# Recognition of Clostridial ZapA by a Nanobody

The target is ZapA from Clostridia, a bacterial cell division protein.

Target sequence: MAMADKKERSKARIEILGQEYVLKGTEPPEYLEMIGRFVAHRTEQVTKNYPFYNPTKVAVLVSLQLADELHKLKEDYEKIVEELRVLDKIHKIG

Starting nanobody: QVQLQESGGGLVQAGGSLRLSCAASGNTSRISVMGWYRQAPGKERELVASIYRGGGTDYADSVKGRFTISRDNAKNTVYLQMNSLKPEDTAVYYCAAQRLQPPLELVPEDDDDFYWGQGTQVTVSS

Here is the predicted structure of the unmutated complex.
Amino acid sequence: MAMADKKERSKARIEILGQEYVLKGTEPPEYLEMIGRFVAHRTEQVTKNYPFYNPTKVAVLVSLQLADELHKLKEDYEKIVEELRVLDKIHKIG
Amino acid sequence: QVQLQESGGGLVQAGGSLRLSCAASGNTSRISVMGWYRQAPGKERELVASIYRGGGTDYADSVKGRFTISRDNAKNTVYLQMNSLKPEDTAVYYCAAQRLQPPLELVPEDDDDFYWGQGTQVTVSS
């Protein structure tokens, strides 16, 4: 589906740790702005808790926190899906 | 930024051949597809041929069997071999490039997902 699709992706201007970035993505601009605000808020929280971190270390810690949360959420999701699969088998009639 | 430079256009008799070249320069590492469009006077620009980074190709029905697109990865150059040319092939031929479009990335202010050359005239006389 080659070059016939000439649609430019959405973009949003976001600010994180006092720096502006242009974020492009396949979701609507409102989604891109929401993601930017989420990360900005996390970096502000880390900065408050670790006032001597330079911006790079703040970003690294936020990345690790998000990776941890993602991994745990994926594990929770997989447990719920398995529980539903088991319950579906138990409740089947016939 | 990516710059595209076409060459190889000109005047040729019907039944003849031409080879177009398109050299890409700049930040070319994320180009996923390159190809050729053409625009005849009074007509819409139409896709002629495209080639993916992995080597896959697509052609417009009107040129299948007559045109061959190829790539020299070492030179970041794409070629369009045009054989058995017809007067209907007369047009300005534009090189185009499409970059990979990941779901999310940081880009420069002036980032574009598509790039166009300035075009090269091909005229096929009867």

The site on the target comprises a charged N-terminal stretch including Lys6, Lys7, Glu8 and Arg9, strands bearing Lys11, Arg13 and Tyr21 through Gly25, and a neighbouring helix. The nanobody engages it mainly through its long CDR3 loop, with some help from the framework. Residues are numbered sequentially along each chain, without an antibody numbering scheme.

All structures and binding effects described here are computed predictions, not measurements. Each design is compared with its parent, the best design so far.

## 1. Pro102Leu/Leu104Met/Asp112Met

The changes Pro102Leu/Leu104Met/Asp112Met are predicted to help binding. Met104 keeps the contact with target Leu23 and also reaches Ile35, as suits a long, flexible, nonpolar side chain. Met112 removes a negative charge that lay near target Glu8, while Leu102 preserves the backbone hydrogen bond to target Arg9. Better packing and less repulsion are both plausible causes, but they are not separated here. This design becomes the parent.

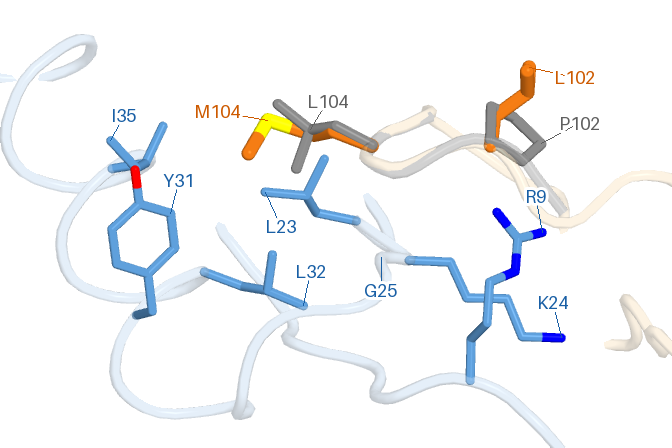
Leu104Met and Pro102Leu near target Arg9, Leu23 and Ile35, with old side chains gray, new ones orange and target residues blue. Each close-up shows one of several predicted models, with close polar atoms joined by dashes; only those that persist from model to model count as bonds in the text.

## 2. Ala96Glu

The predicted effect of Ala96Glu, judged against the parent, is an improvement. Alanine at the base of CDR3 only grazes target Met3, whereas glutamate forms a salt bridge with target Lys6. The binder's Tyr37 also gains a hydrogen bond to that lysine, although several contacts with target Met3 are lost. Giving Lys6 two polar partners appears to outweigh that loss, and Glu96 is carried forward.

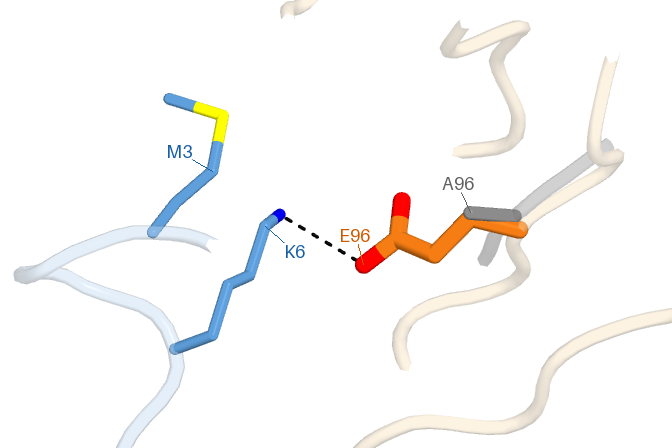
Ala96Glu with target Met3 and Lys6.

## 3. Gln101Lys/Asp111Val/Phe114Arg

For predicted binding, Gln101Lys/Asp111Val/Phe114Arg is severely detrimental. No reliable pose emerges, so only the parent's contacts can guide interpretation. There, Gln101 rests on target Arg9, Asp111 pairs with target Lys24, and Phe114 lies against target Lys6, Lys7 and Glu8. Trading an acid and an aromatic ring for a net gain of positive charge probably suits this basic surface poorly.

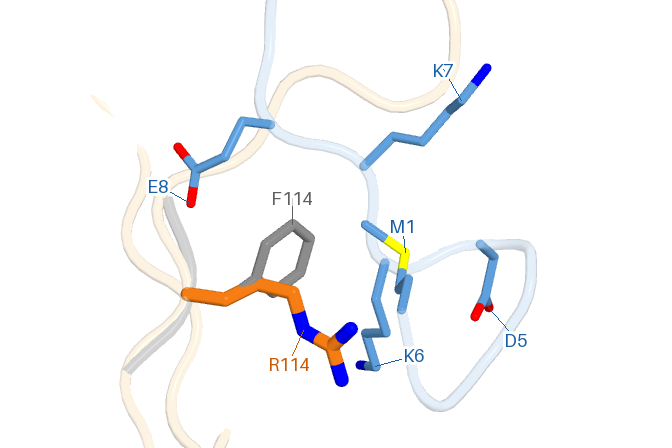
Phe114Arg laid onto the parent's pose, beside target Lys6, Lys7 and Glu8.

## 4. Glu96Ala/Leu100Lys/Leu102Pro

In brief, Glu96Ala/Leu100Lys/Leu102Pro is predicted to be much worse. Target Lys6 loses both its salt bridge to Glu96 and its hydrogen bond to the binder's Tyr37, while packing on target Met3 returns. Position 100 remains marginal to the interface, and Pro102 keeps the backbone bond to target Arg9. Reversal of the gain in design 2 likely explains at least part of the decline.

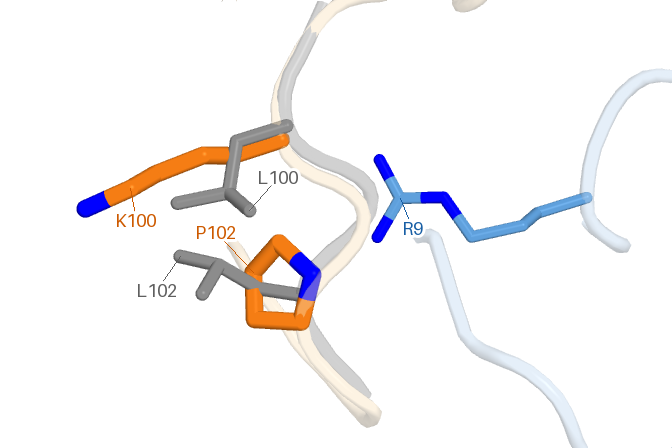
Leu102Pro and Leu100Lys near target Arg9.

## 5. Gln101Arg

The Gln101Arg change leaves predicted affinity about the same. Like glutamine, arginine packs against target Arg9. It also donates a hydrogen bond to the backbone of target Lys7, but brings its positive charge close to Arg9. The two effects may cancel, and the parent is retained.

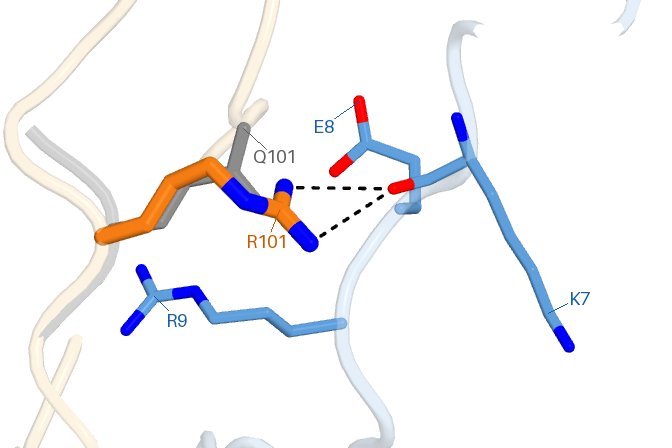
Gln101Arg with target Lys7, Glu8 and Arg9.

## 6. Leu102Asp/Pro103His/Asp113Arg

With Leu102Asp/Pro103His/Asp113Arg, the complex is expected to form far less readily. In the parent, Asp113 bridges target Arg9 and Lys24 and hydrogen bonds along the target's Glu8–Arg9 segment. Arg113 keeps none of this, the pose shifts, and the binder's Glu96 and Tyr37 release target Lys6. Positions 102 and 103 retain their backbone bonds, and His103 adds contacts with target Thr26 and Glu27. Charge reversal between two basic residues is therefore the leading suspect.

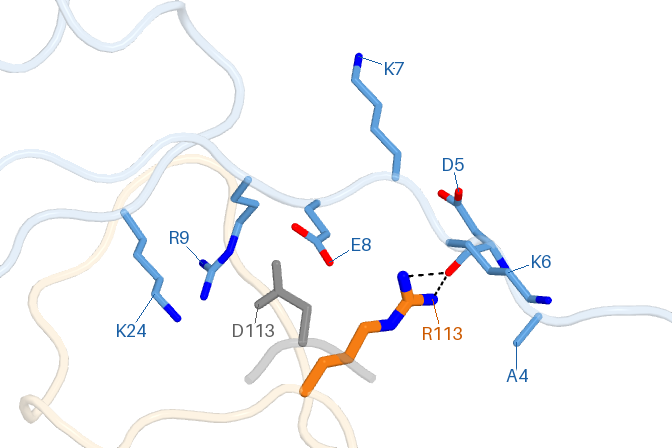
Asp113Arg with target Lys6, Glu8, Arg9 and Lys24.

## 7. Leu106Arg/Asp110Ile/Asp111Thr

The changes Leu106Arg/Asp110Ile/Asp111Thr are predicted to hurt binding greatly, and the model finds no convincing pose. In the parent, Leu106 lies on target Tyr21 and Leu23, a nonpolar patch where arginine's charge would be hard to accommodate. Two acids also disappear: Asp111, a partner of target Lys24, and Asp110, which has no consistent target contact. The individual costs are not resolved.

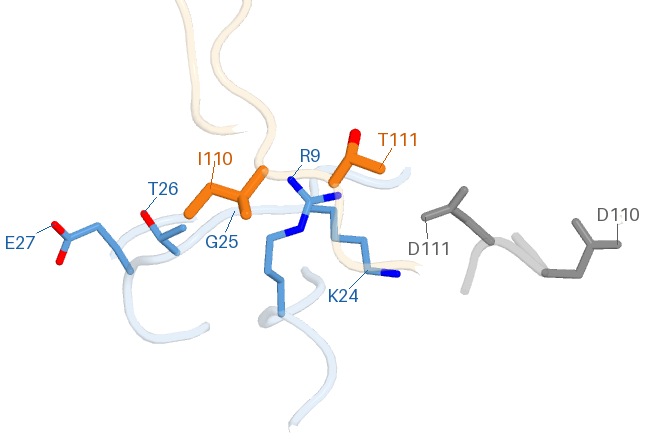
Asp111Thr and Asp110Ile laid onto the parent's pose, near target Arg9, Lys24 and Thr26.

## 8. Gln101Leu/Met104Leu/Pro108Asp

Against the parent, the computed effect of Gln101Leu/Met104Leu/Pro108Asp is roughly neutral. Leu101 still packs on target Arg9, and position 108 stays clear of the target. Leu104 holds target Leu23 but no longer reaches Ile35. The binder's Asp111 loses its bonds to target Lys11 and Lys24, while its Glu96 and Glu105 pack more closely on Lys6 and Arg9. The lost contacts seem either minor or compensated, and the parent stands.

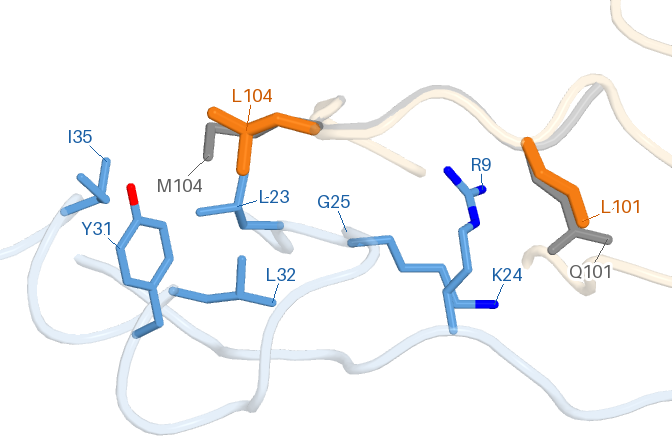
Met104Leu and Gln101Leu with target Arg9, Leu23 and Ile35.

## 9. Asp111Thr

For predicted binding, Asp111Thr is essentially neutral. Threonine gives up the salt bridge to target Lys24 and the backbone bond to target Lys11, and only brushes Lys24. The bridge may be dispensable because the binder's Asp113 pairs with the same lysine. The parent is kept, and this change alone is unlikely to explain design 7.

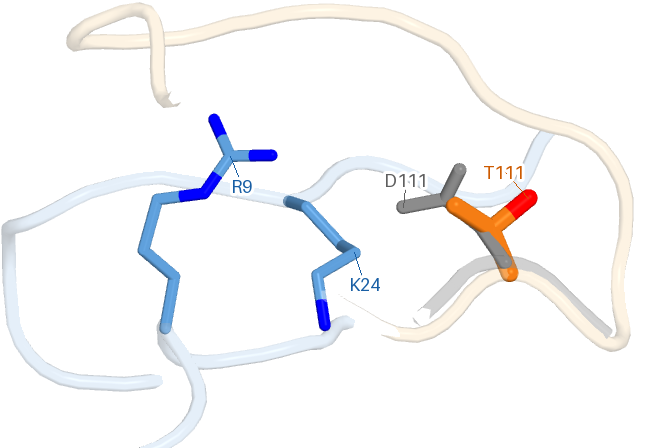
Asp111Thr with target Arg9 and Lys24.

## 10. Leu102Ala/Asp113Glu/Phe114Tyr

In sum, Leu102Ala/Asp113Glu/Phe114Tyr is predicted to be far worse, with no dependable pose. Glutamate preserves the charge of Asp113, but its extra methylene could displace the carboxylate from target Arg9 and Lys24. Tyrosine adds a hydroxyl where Phe114 meets target Lys6 through Glu8, and alanine shortens a residue whose backbone bonds to Arg9. The fit here may depend on exact shape, although no single change can be blamed.

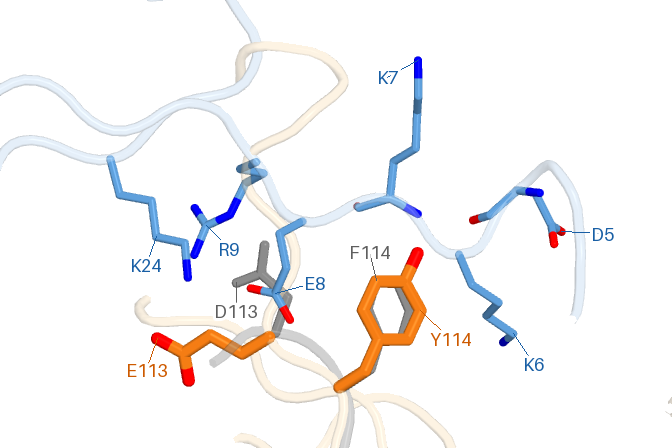
Asp113Glu and Phe114Tyr laid onto the parent's pose, with target Lys6, Glu8, Arg9 and Lys24.

## 11. Gln98Ile/Gln101Arg/Glu109Asp

The Gln98Ile/Gln101Arg/Glu109Asp combination sharply compromises predicted affinity and yields no trustworthy pose. Arg101 is tolerated alone, which directs attention to the other changes. Aspartate may be too short to keep the salt bridge between Glu109 and target Arg13. Gln98 scarcely meets target Lys6, so any cost of isoleucine there might arise from the shape of the loop.

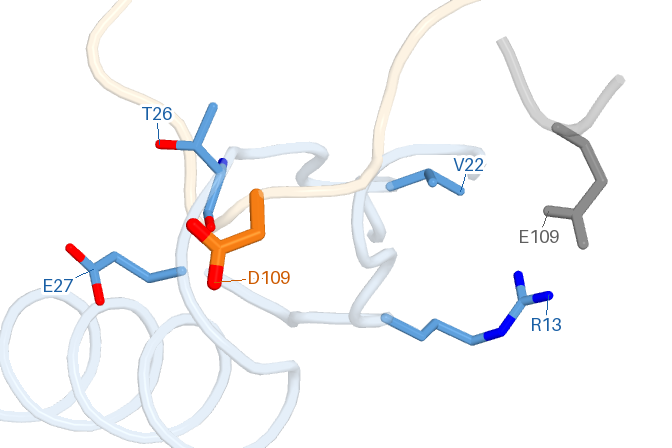
Glu109Asp laid onto the parent's pose, near target Arg13 and Val22.

## 12. Leu100Lys/Gln101Arg/Asp111Thr

If the binder undergoes Leu100Lys/Gln101Arg/Asp111Thr, the complex is expected to form more readily. Arg101 again bonds to the backbone of target Lys7, and Thr111 now packs on target Lys24 in place of the salt bridge. Lys100, like the leucine before it, hardly reaches target Arg9. Arg101 and Thr111 are each neutral alone, so the gain may come from Lys100 or from the combination; the contacts do not explain it. This design becomes the parent.

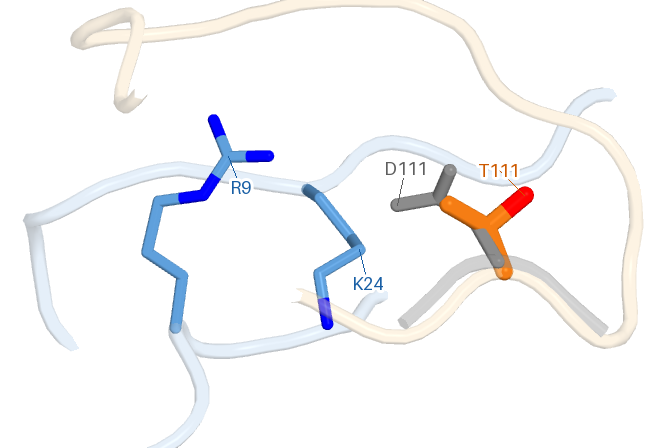
Asp111Thr beside target Arg9 and Lys24.

## 13. Pro103His

The change Pro103His makes little difference to predicted binding. The main-chain bond to target Thr26 persists, and histidine adds a further hydrogen bond to Thr26 and packs on target Glu27. Meanwhile, the binder's Met104 loses touch with target Ile35. The gains and the loss may balance, and the parent keeps its proline.

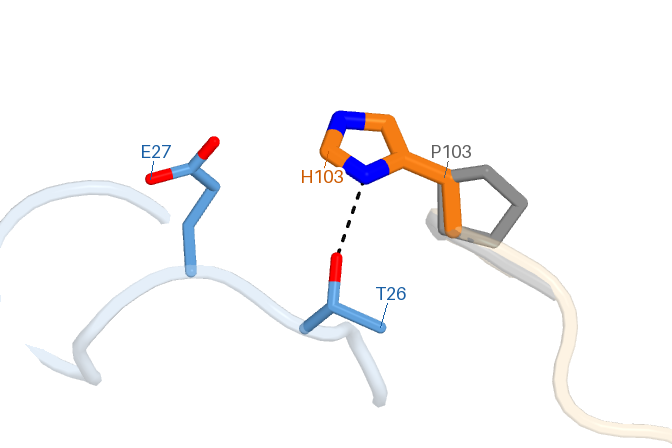
Pro103His with target Thr26 and Glu27.

## 14. Leu102Ile/Pro103Tyr/Val107Leu

The predicted effect of Leu102Ile/Pro103Tyr/Val107Leu is a large reduction in binding, and no credible pose remains. All three parent residues make backbone hydrogen bonds, to target Arg9, Thr26 and Val22 respectively. Val107 also packs on target Val22 and Lys24, and its β-branched shape favors a strand more than leucine does. Altered branching or the bulk of tyrosine could disturb this main-chain pairing.

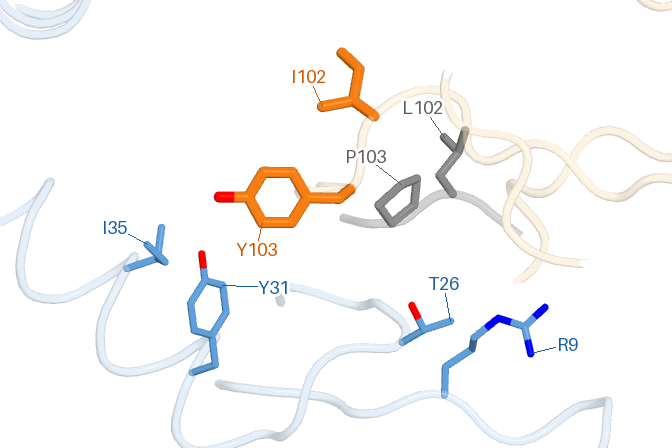
Pro103Tyr and Leu102Ile near target Arg9, Thr26, Tyr31 and Ile35.

## 15. Gln98Val/Lys100Leu/Met104Leu

For modelled binding, Gln98Val/Lys100Leu/Met104Leu is strongly detrimental and leaves the pose undefined. Met104 spans target Leu23 and Ile35 in the parent, while Gln98 and Lys100 make only glancing contacts. Leucine at 100 and 104 is compatible with a bound pose in earlier designs. As in design 11, a β-branched residue replaces Gln98, suggesting a role in supporting the loop, although that change is never tested alone.

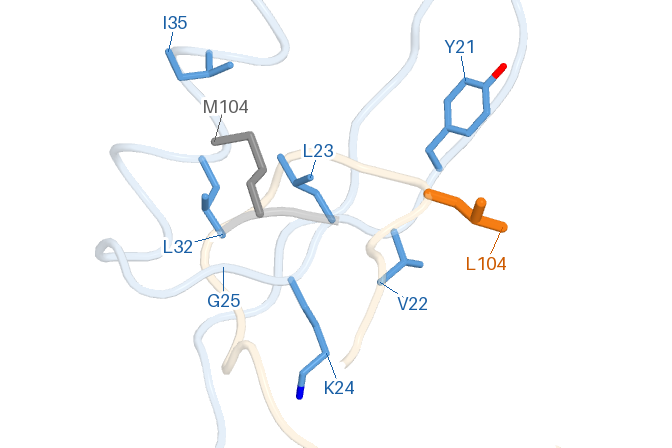
Met104Leu laid onto the parent's pose, with target Leu23, Leu32 and Ile35.

## 16. Glu96Gln/Leu102Lys/Glu109Ala

Put briefly, Glu96Gln/Leu102Lys/Glu109Ala is predicted to be much worse. Gln96, similar in size to glutamate but uncharged, no longer holds target Lys6. Ala109 keeps the backbone bond to target Lys11 but forfeits the salt bridge to Arg13. Lys102 retains its backbone bond to target Arg9, and the binder's Met104 slips off target Ile35. The loss of two ion pairs is the most plausible cause.

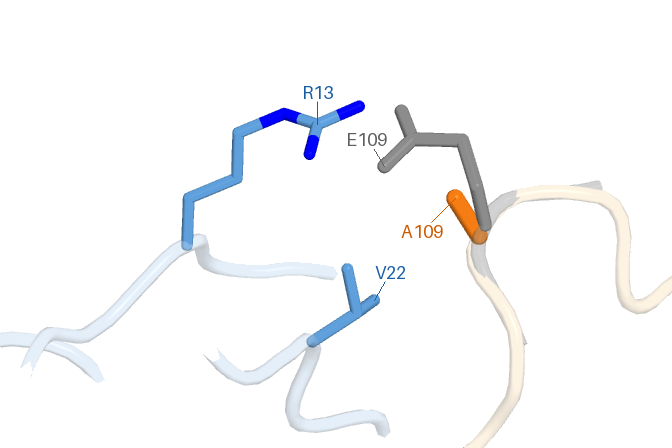
Glu109Ala with target Arg13 and Val22.

## The resulting design

The best design overall is design 12, which differs from the start by Ala96Glu/Leu100Lys/Gln101Arg/Pro102Leu/Leu104Met/Asp111Thr/Asp112Met. It is predicted to bind far better than the starting nanobody, and its interface is modelled with confidence.

Final sequence: QVQLQESGGGLVQAGGSLRLSCAASGNTSRISVMGWYRQAPGKERELVASIYRGGGTDYADSVKGRFTISRDNAKNTVYLQMNSLKPEDTAVYYCEAQRKRLPMELVPEDTMDFYWGQGTQVTVSS

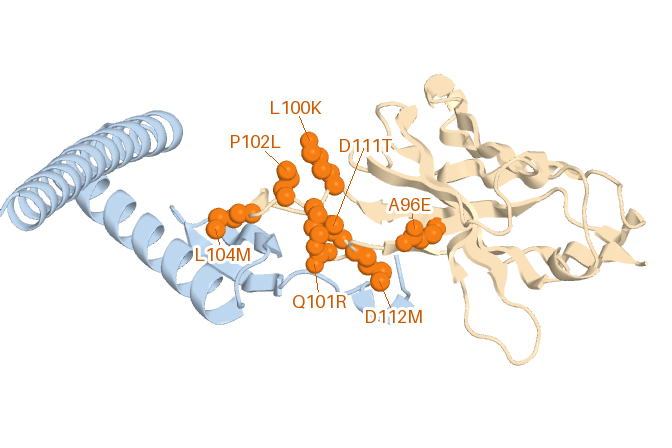
The whole final complex, with the target pale blue, the binder pale orange and side chains that differ from the start as orange spheres.

## What ZapA asks of a binder

The predictions favor acids placed precisely against the target's basic residues: Glu96 at Lys6, Glu105 at Arg9, Glu109 at Arg13, and Asp113 between Arg9 and Lys24. Only Glu96 is supported by an isolated change; the others are inferred from contacts or combined changes.

They also favor a CDR3 that pairs its backbone with the target's Val22, Lys24 and Thr26, through binder positions 107, 105 and 103. Nonpolar side chains complete the fit, with Met104 or leucine on target Leu23, Leu106 on Tyr21 and Leu23, and Val107 on Val22. The binder's Tyr37, Phe114 and Trp116 gather around target Lys6.

Binder positions 101 and 111 tolerate variation, position 103 accepts histidine, and an uncharged residue at 112 avoids repelling target Glu8. The predictions argue against removing or resizing the acids at 96, 109 and 113, placing arginine at 106, 113 or 114, or putting β-branched residues at 98, though these warnings rest on designs with several changes.